A nanobody against a carrot HMA domain-containing protein

The surface covered by this nanobody was a patch of strands, adjoining loops and a little helix on an HMA domain-containing protein from carrot (Daucus carota subsp. sativus). All structures and outcomes here are model-based predictions, and none has been checked at the bench.

Target: MLALYFNFVFTVLISSDSAQKIELKVNMKCQKCRTEVLKAVTKVPGVDHVSANVENEVVTIIGDVDPVLVTSKVRKAGKRAEIIGVGPARREN

Starting nanobody: QVQLQESGGGLVQAGDSLRLSCTTSGSSSSLKTMGWFRQAPGEEREFGASIYLSGFPNYADSVKGRFTISRDNAKNTVYLQMNSLKAEDTAVYYCAARRRNFELRPGDVDYWGQGTQVTVSS

Numbering runs sequentially along each chain, with no antibody scheme. The binder's CDR2 lay over target P67, V68, I83 and V86, while CDR3 ran along target S18 to Q20 and D64 to D66. Each trial was built on the current lead and compared with it, beginning with the starting design.

Trial 1. Introduced together into CDR3, N101S and E103I were predicted to be neutral for binding. Isoleucine packed on target A19 and Q20, where glutamate had only grazed the surface. Serine still hydrogen-bonded to target D64 but lacked the asparagine's backbone bonds. The pose shifted, costing binder R100 its salt bridge to target D64, so gains and losses may have cancelled. The lead was unchanged.

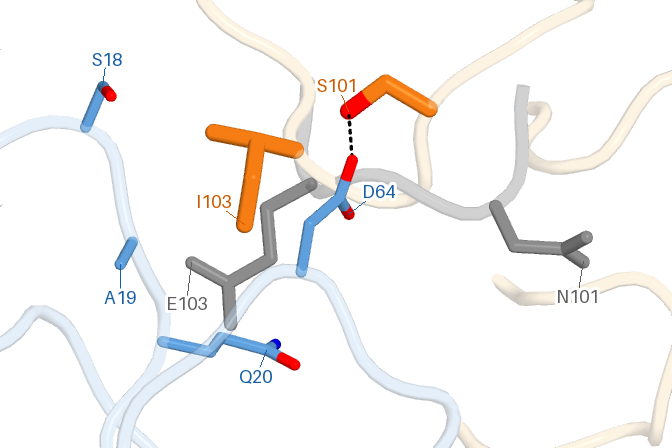
N101S and E103I near target S18, A19, Q20 and D64, with old side chains gray, new ones orange and target residues blue. The close-ups each come from a single predicted structure, whose polar contacts are dashed; the text counts only contacts that most of the models share.

Trial 2. The D108T variant looked like a far worse binder than the current lead in the model, and was dropped. This CDR3 aspartate had made no steady target contact, yet with threonine no reliable pose emerged. The contacts did not explain why.

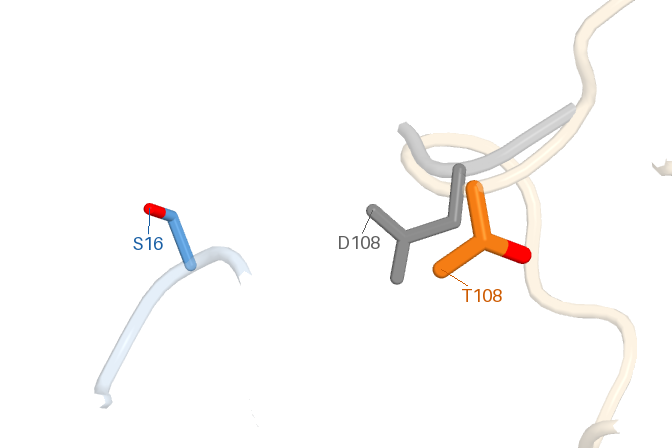
D108T laid onto the earlier pose, near target S16.

Trial 3. Carrying N101S and E103L, the binder was expected to attach far more firmly, and it became the current lead. Serine kept the backbone hydrogen bonds to target Q20 and D64, while leucine packed on target Q20, G87 and P88, which glutamate had hardly engaged. Only leucine versus isoleucine separated this from trial 1, suggesting that side-chain shape mattered at 103. The serine's own contribution was not isolated.

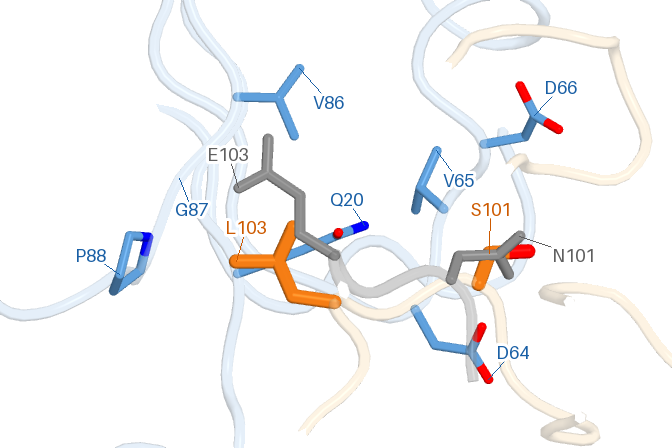
N101S and E103L with target Q20, D64 to D66 and V86 to P88.

Trial 4. For D108L, the computed verdict was neutral, and the aspartate stayed. In this lead it sat near the like charge of target D17, whereas leucine merely brushed target S18. Any relief of repulsion may have been offset by binder S101 losing its backbone bond to target D64.

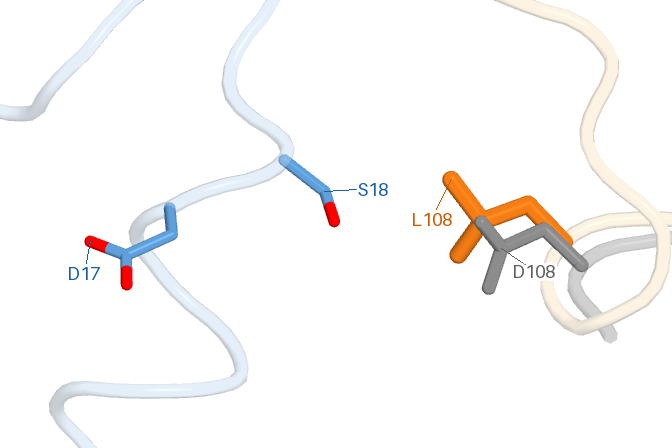
D108L beside target D17 and S18.

Trial 5. Introduced into CDR3, R105H made no real difference to predicted binding and was not kept. Arginine had packed on target S18, and histidine only skimmed target D17 and E92. That packing apparently counted for little.

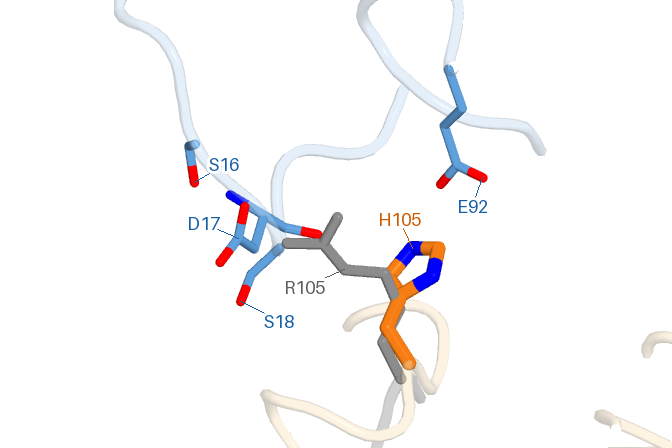
R105H with target S16, D17, S18 and E92.

Trial 6. The L103V variant was modelled as a much poorer binder than the current lead. The shorter valine held target Q20 but no longer reached G87 or P88. Binder R100 also lost its salt bridge, and binder S54 its backbone bond to target D66. Isoleucine had brought the same two losses, hinting that branching next to the backbone unsettled the fit. Leucine stayed.

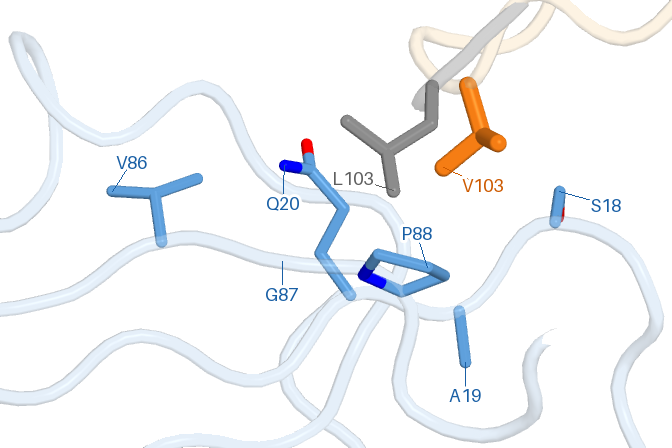
L103V with target S18 to Q20 and V86 to P88.

Trial 7. With F102I and L103P in CDR3, the binder was expected to hold much less firmly, and neither was kept. Isoleucine retained target Q20 and D64 but gave up the phenylalanine's contacts with S18 and G63. Proline lost the leucine's contact with target G87 and would also constrain the backbone. Either substitution could have been responsible.

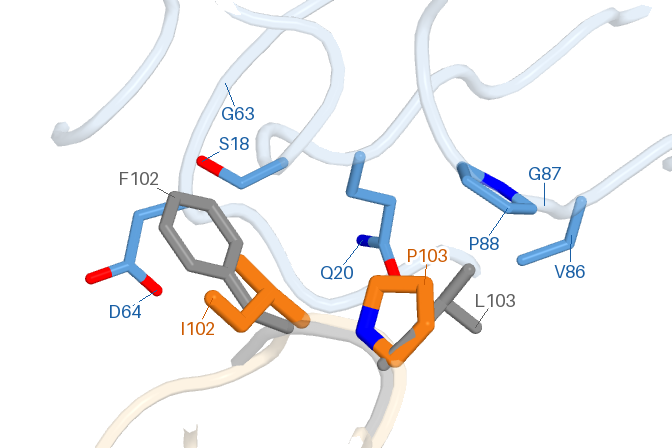
F102I and L103P with target S18, Q20, G63, D64 and V86 to P88.

Trial 8. The predicted verdict on N58I was a gain, and it joined the current lead. This CDR2 asparagine had scarcely met target V86, whereas isoleucine packed on it. A nonpolar partner for the valine probably extended the hydrophobic contact already made by binder F56.

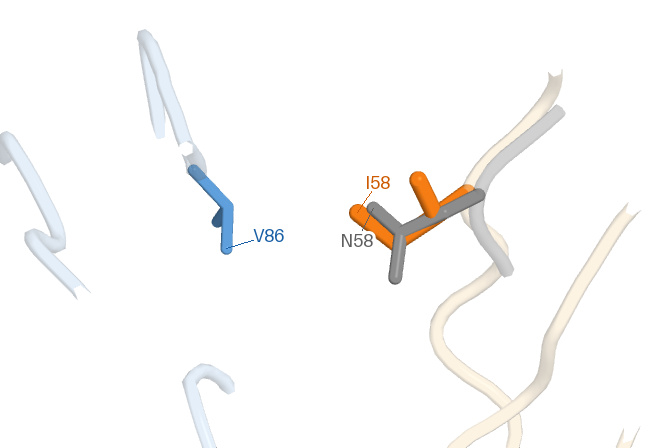
N58I beside target V86.

Trial 9. Placed in CDR2, Y52R was a large setback for predicted binding and was discarded. Tyrosine had hydrogen-bonded to target Q20 and packed on Q20, D66 and P67. With arginine, the model found no dependable pose. A flexible, charged chain was presumably a poor replacement for a flat ring against proline.

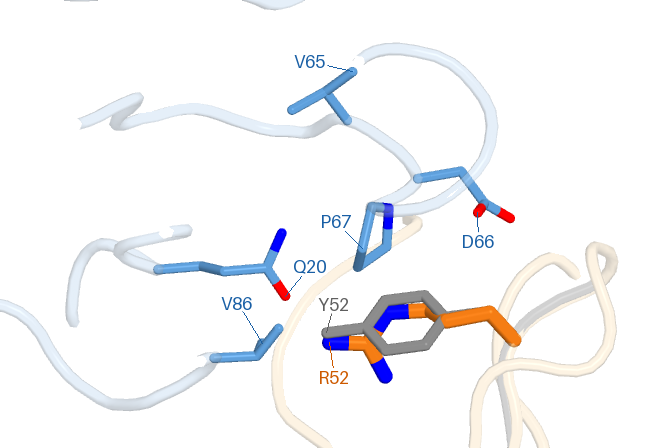
Y52R laid onto the earlier pose, with target Q20, V65 to P67 and V86.

Trial 10. The variant with Y52D and F56L looked far weaker than the current lead in the prediction, and was set aside. It removed both the tyrosine and the CDR2 phenylalanine that had covered target P67, V68, I83 and V86. No convincing pose remained, and this trial could not separate the two effects.

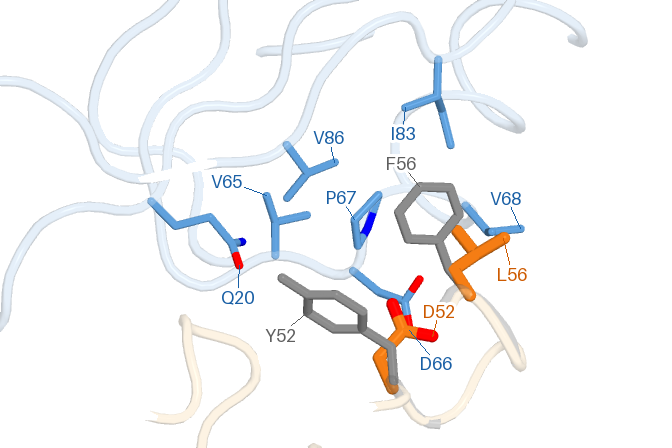
Y52D and F56L laid onto the earlier pose, with target Q20, V65 to V68, I83 and V86.

Trial 11. Bearing S101R, the binder was predicted to attach far less firmly, so serine stayed. Arginine packed on target D64 but lost the serine's backbone bonds to Q20 and D64 and its packing on V65 and D66. Binder R100 lost its salt bridge too. Despite the acidic surroundings, arginine was probably too bulky to let the backbone lie close.

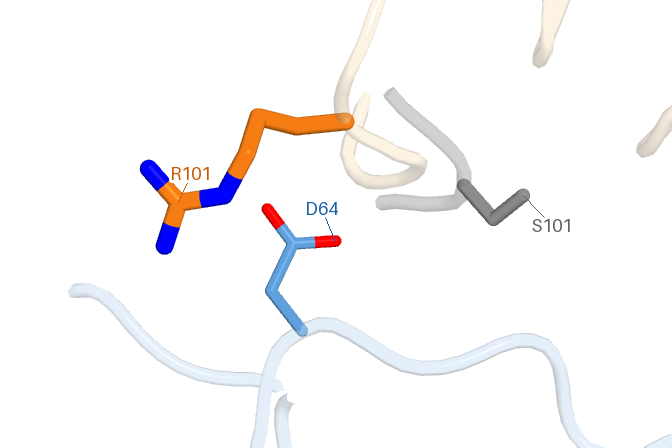
S101R beside target D64, with the old binder laid onto the new pose.

Trial 12. For R100Y with S101T, the computed verdict was a heavy loss, and the lead stood. Tyrosine packed on target D64 but could not replace the arginine's salt bridge. Threonine kept the serine's contacts and added a hydrogen bond to target D64, although binder L103 and R105 lost bonds to target Q20 and S18. The missing charge pair was a plausible cause, but was not tested alone.

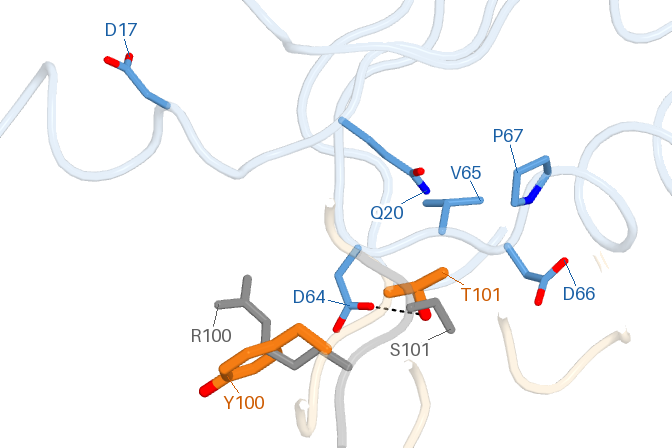
R100Y and S101T with target D17, Q20 and D64 to P67.

Trial 13. Introduced as a pair, S54A and S101T were a severe setback for modelled binding, and both were dropped. In CDR2, S54 had hydrogen-bonded to target D66 through both backbone and side chain, and alanine lacks the hydroxyl. No reliable pose was found. Since threonine at 101 featured in this trial and the previous one, it too remained suspect.

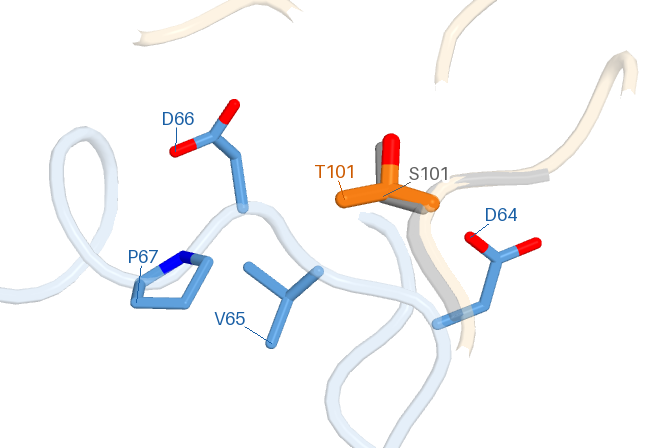
S101T laid onto the earlier pose, with target D64 to P67.

Trial 14. The Y52D variant was computed to be a far worse binder than the current lead, and was not retained. Again there was no credible pose, so this substitution alone could account for trial 10. Aspartate removed the ring and put a negative charge near target D66, both probably unfavorable.

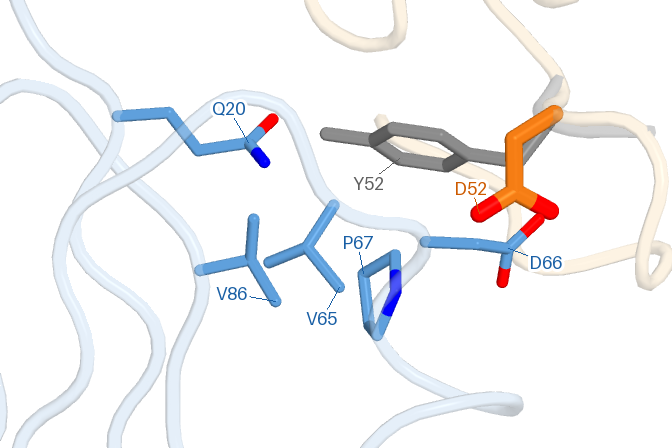
Y52D laid onto the earlier pose, with target Q20, V65 to P67 and V86.

Trial 15. Carrying S54F, the binder was expected to attach much more weakly, and serine stayed. The new ring packed on target P67, V68 and I83, but the hydrogen bonds to D66 vanished and binder F56 lost P67 and V68. It seemed to compete with its neighbor for the same surface while sacrificing a polar anchor.

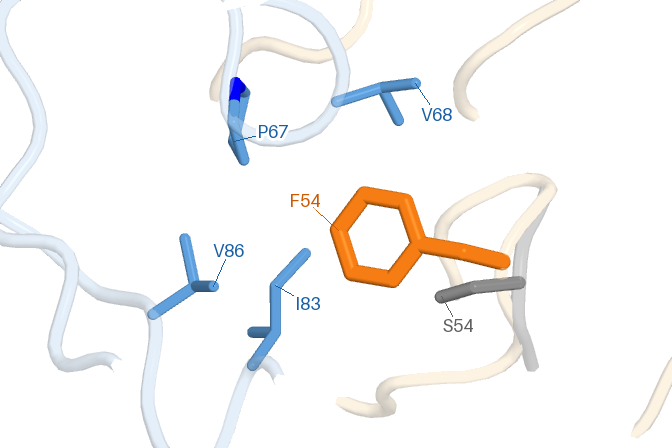
S54F with target P67, V68, I83 and V86, the old binder laid onto the new pose.

Trial 16. The modelled verdict on Y52F was a loss, though milder than with arginine or aspartate, and tyrosine stayed. Phenylalanine packed on target Q20, P67 and V86 but lost the contact with D66 and could not hydrogen-bond to Q20. The ring apparently preserved the pose, while the hydroxyl added to the grip.

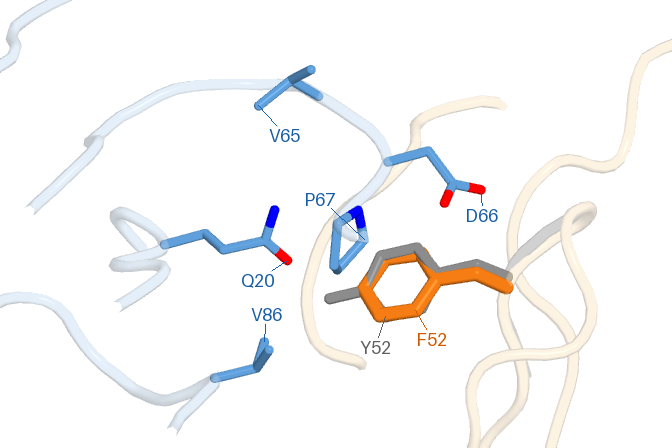
Y52F with target Q20, V65 to P67 and V86.

Trial 17. Put into CDR3, S101E was a major setback for predicted binding and was discarded. No trustworthy pose formed. Glutamate would have brought extra length and negative charge to where serine had nestled by target D64 and D66. Since arginine had also fared badly, size probably mattered as well as charge.

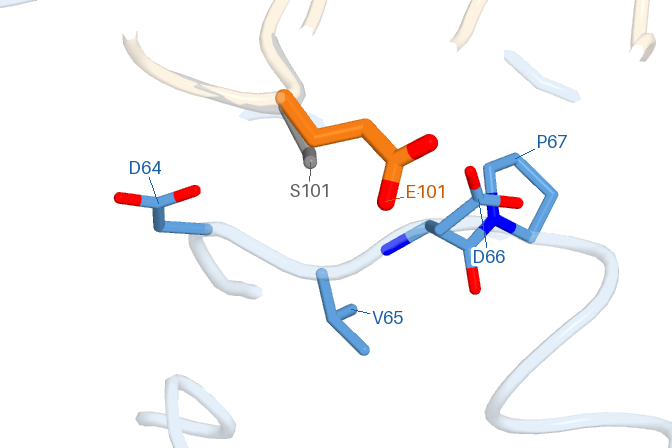
S101E laid onto the earlier pose, with target D64 to P67.

Trial 18. The F102N variant looked like a better binder than the current lead in the model, and replaced it. Phenylalanine had packed on target G63 and D64. Asparagine instead hydrogen-bonded to target D64 and the S18 backbone, and packed on Q20. Binder R105 traded its bond to target S18 for one to the D17 backbone, and binder S101 lost its backbone bond to target D64. An amide seemed to suit this polar spot better than a ring.

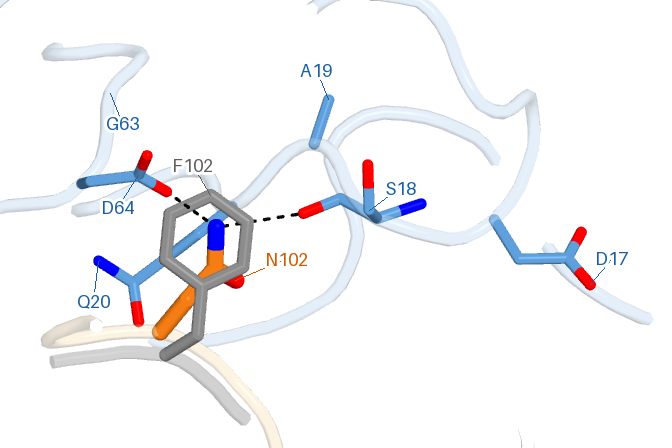
F102N with target D17 to Q20, G63 and D64.

The best design overall carried N58I, N101S, F102N and E103L. It had a confidently modelled interface and was predicted to bind far better than the start.

Final nanobody: QVQLQESGGGLVQAGDSLRLSCTTSGSSSSLKTMGWFRQAPGEEREFGASIYLSGFPIYADSVKGRFTISRDNAKNTVYLQMNSLKAEDTAVYYCAARRRSNLLRPGDVDYWGQGTQVTVSS

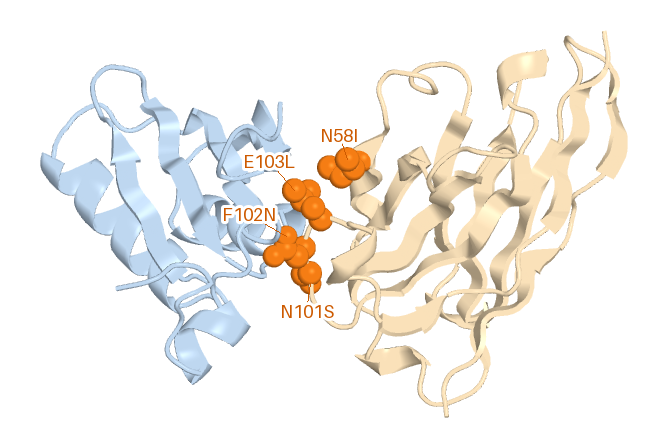
The final complex, with the target pale blue, the binder pale orange and side chains that differ from the start as orange spheres.

Against this target, the predictions favored a CDR2 with tyrosine at 52 bonding to target Q20 and packing on P67, serine at 54 bonding to target D66, and isoleucine at 58 on target V86. Phenylalanine at 56 covered the hydrophobic patch, though it was never changed alone. In CDR3 they favored a compact polar residue at 101, asparagine at 102 and leucine at 103 reaching target G87 and P88. Arginine at 100 paired with target D64, a salt bridge absent from several weaker variants. Position 105 tolerated histidine, and 108 gave mixed results. The predictions argued against charge at 52, bulk at 54, long charged side chains at 101, and isoleucine or valine in place of leucine at 103.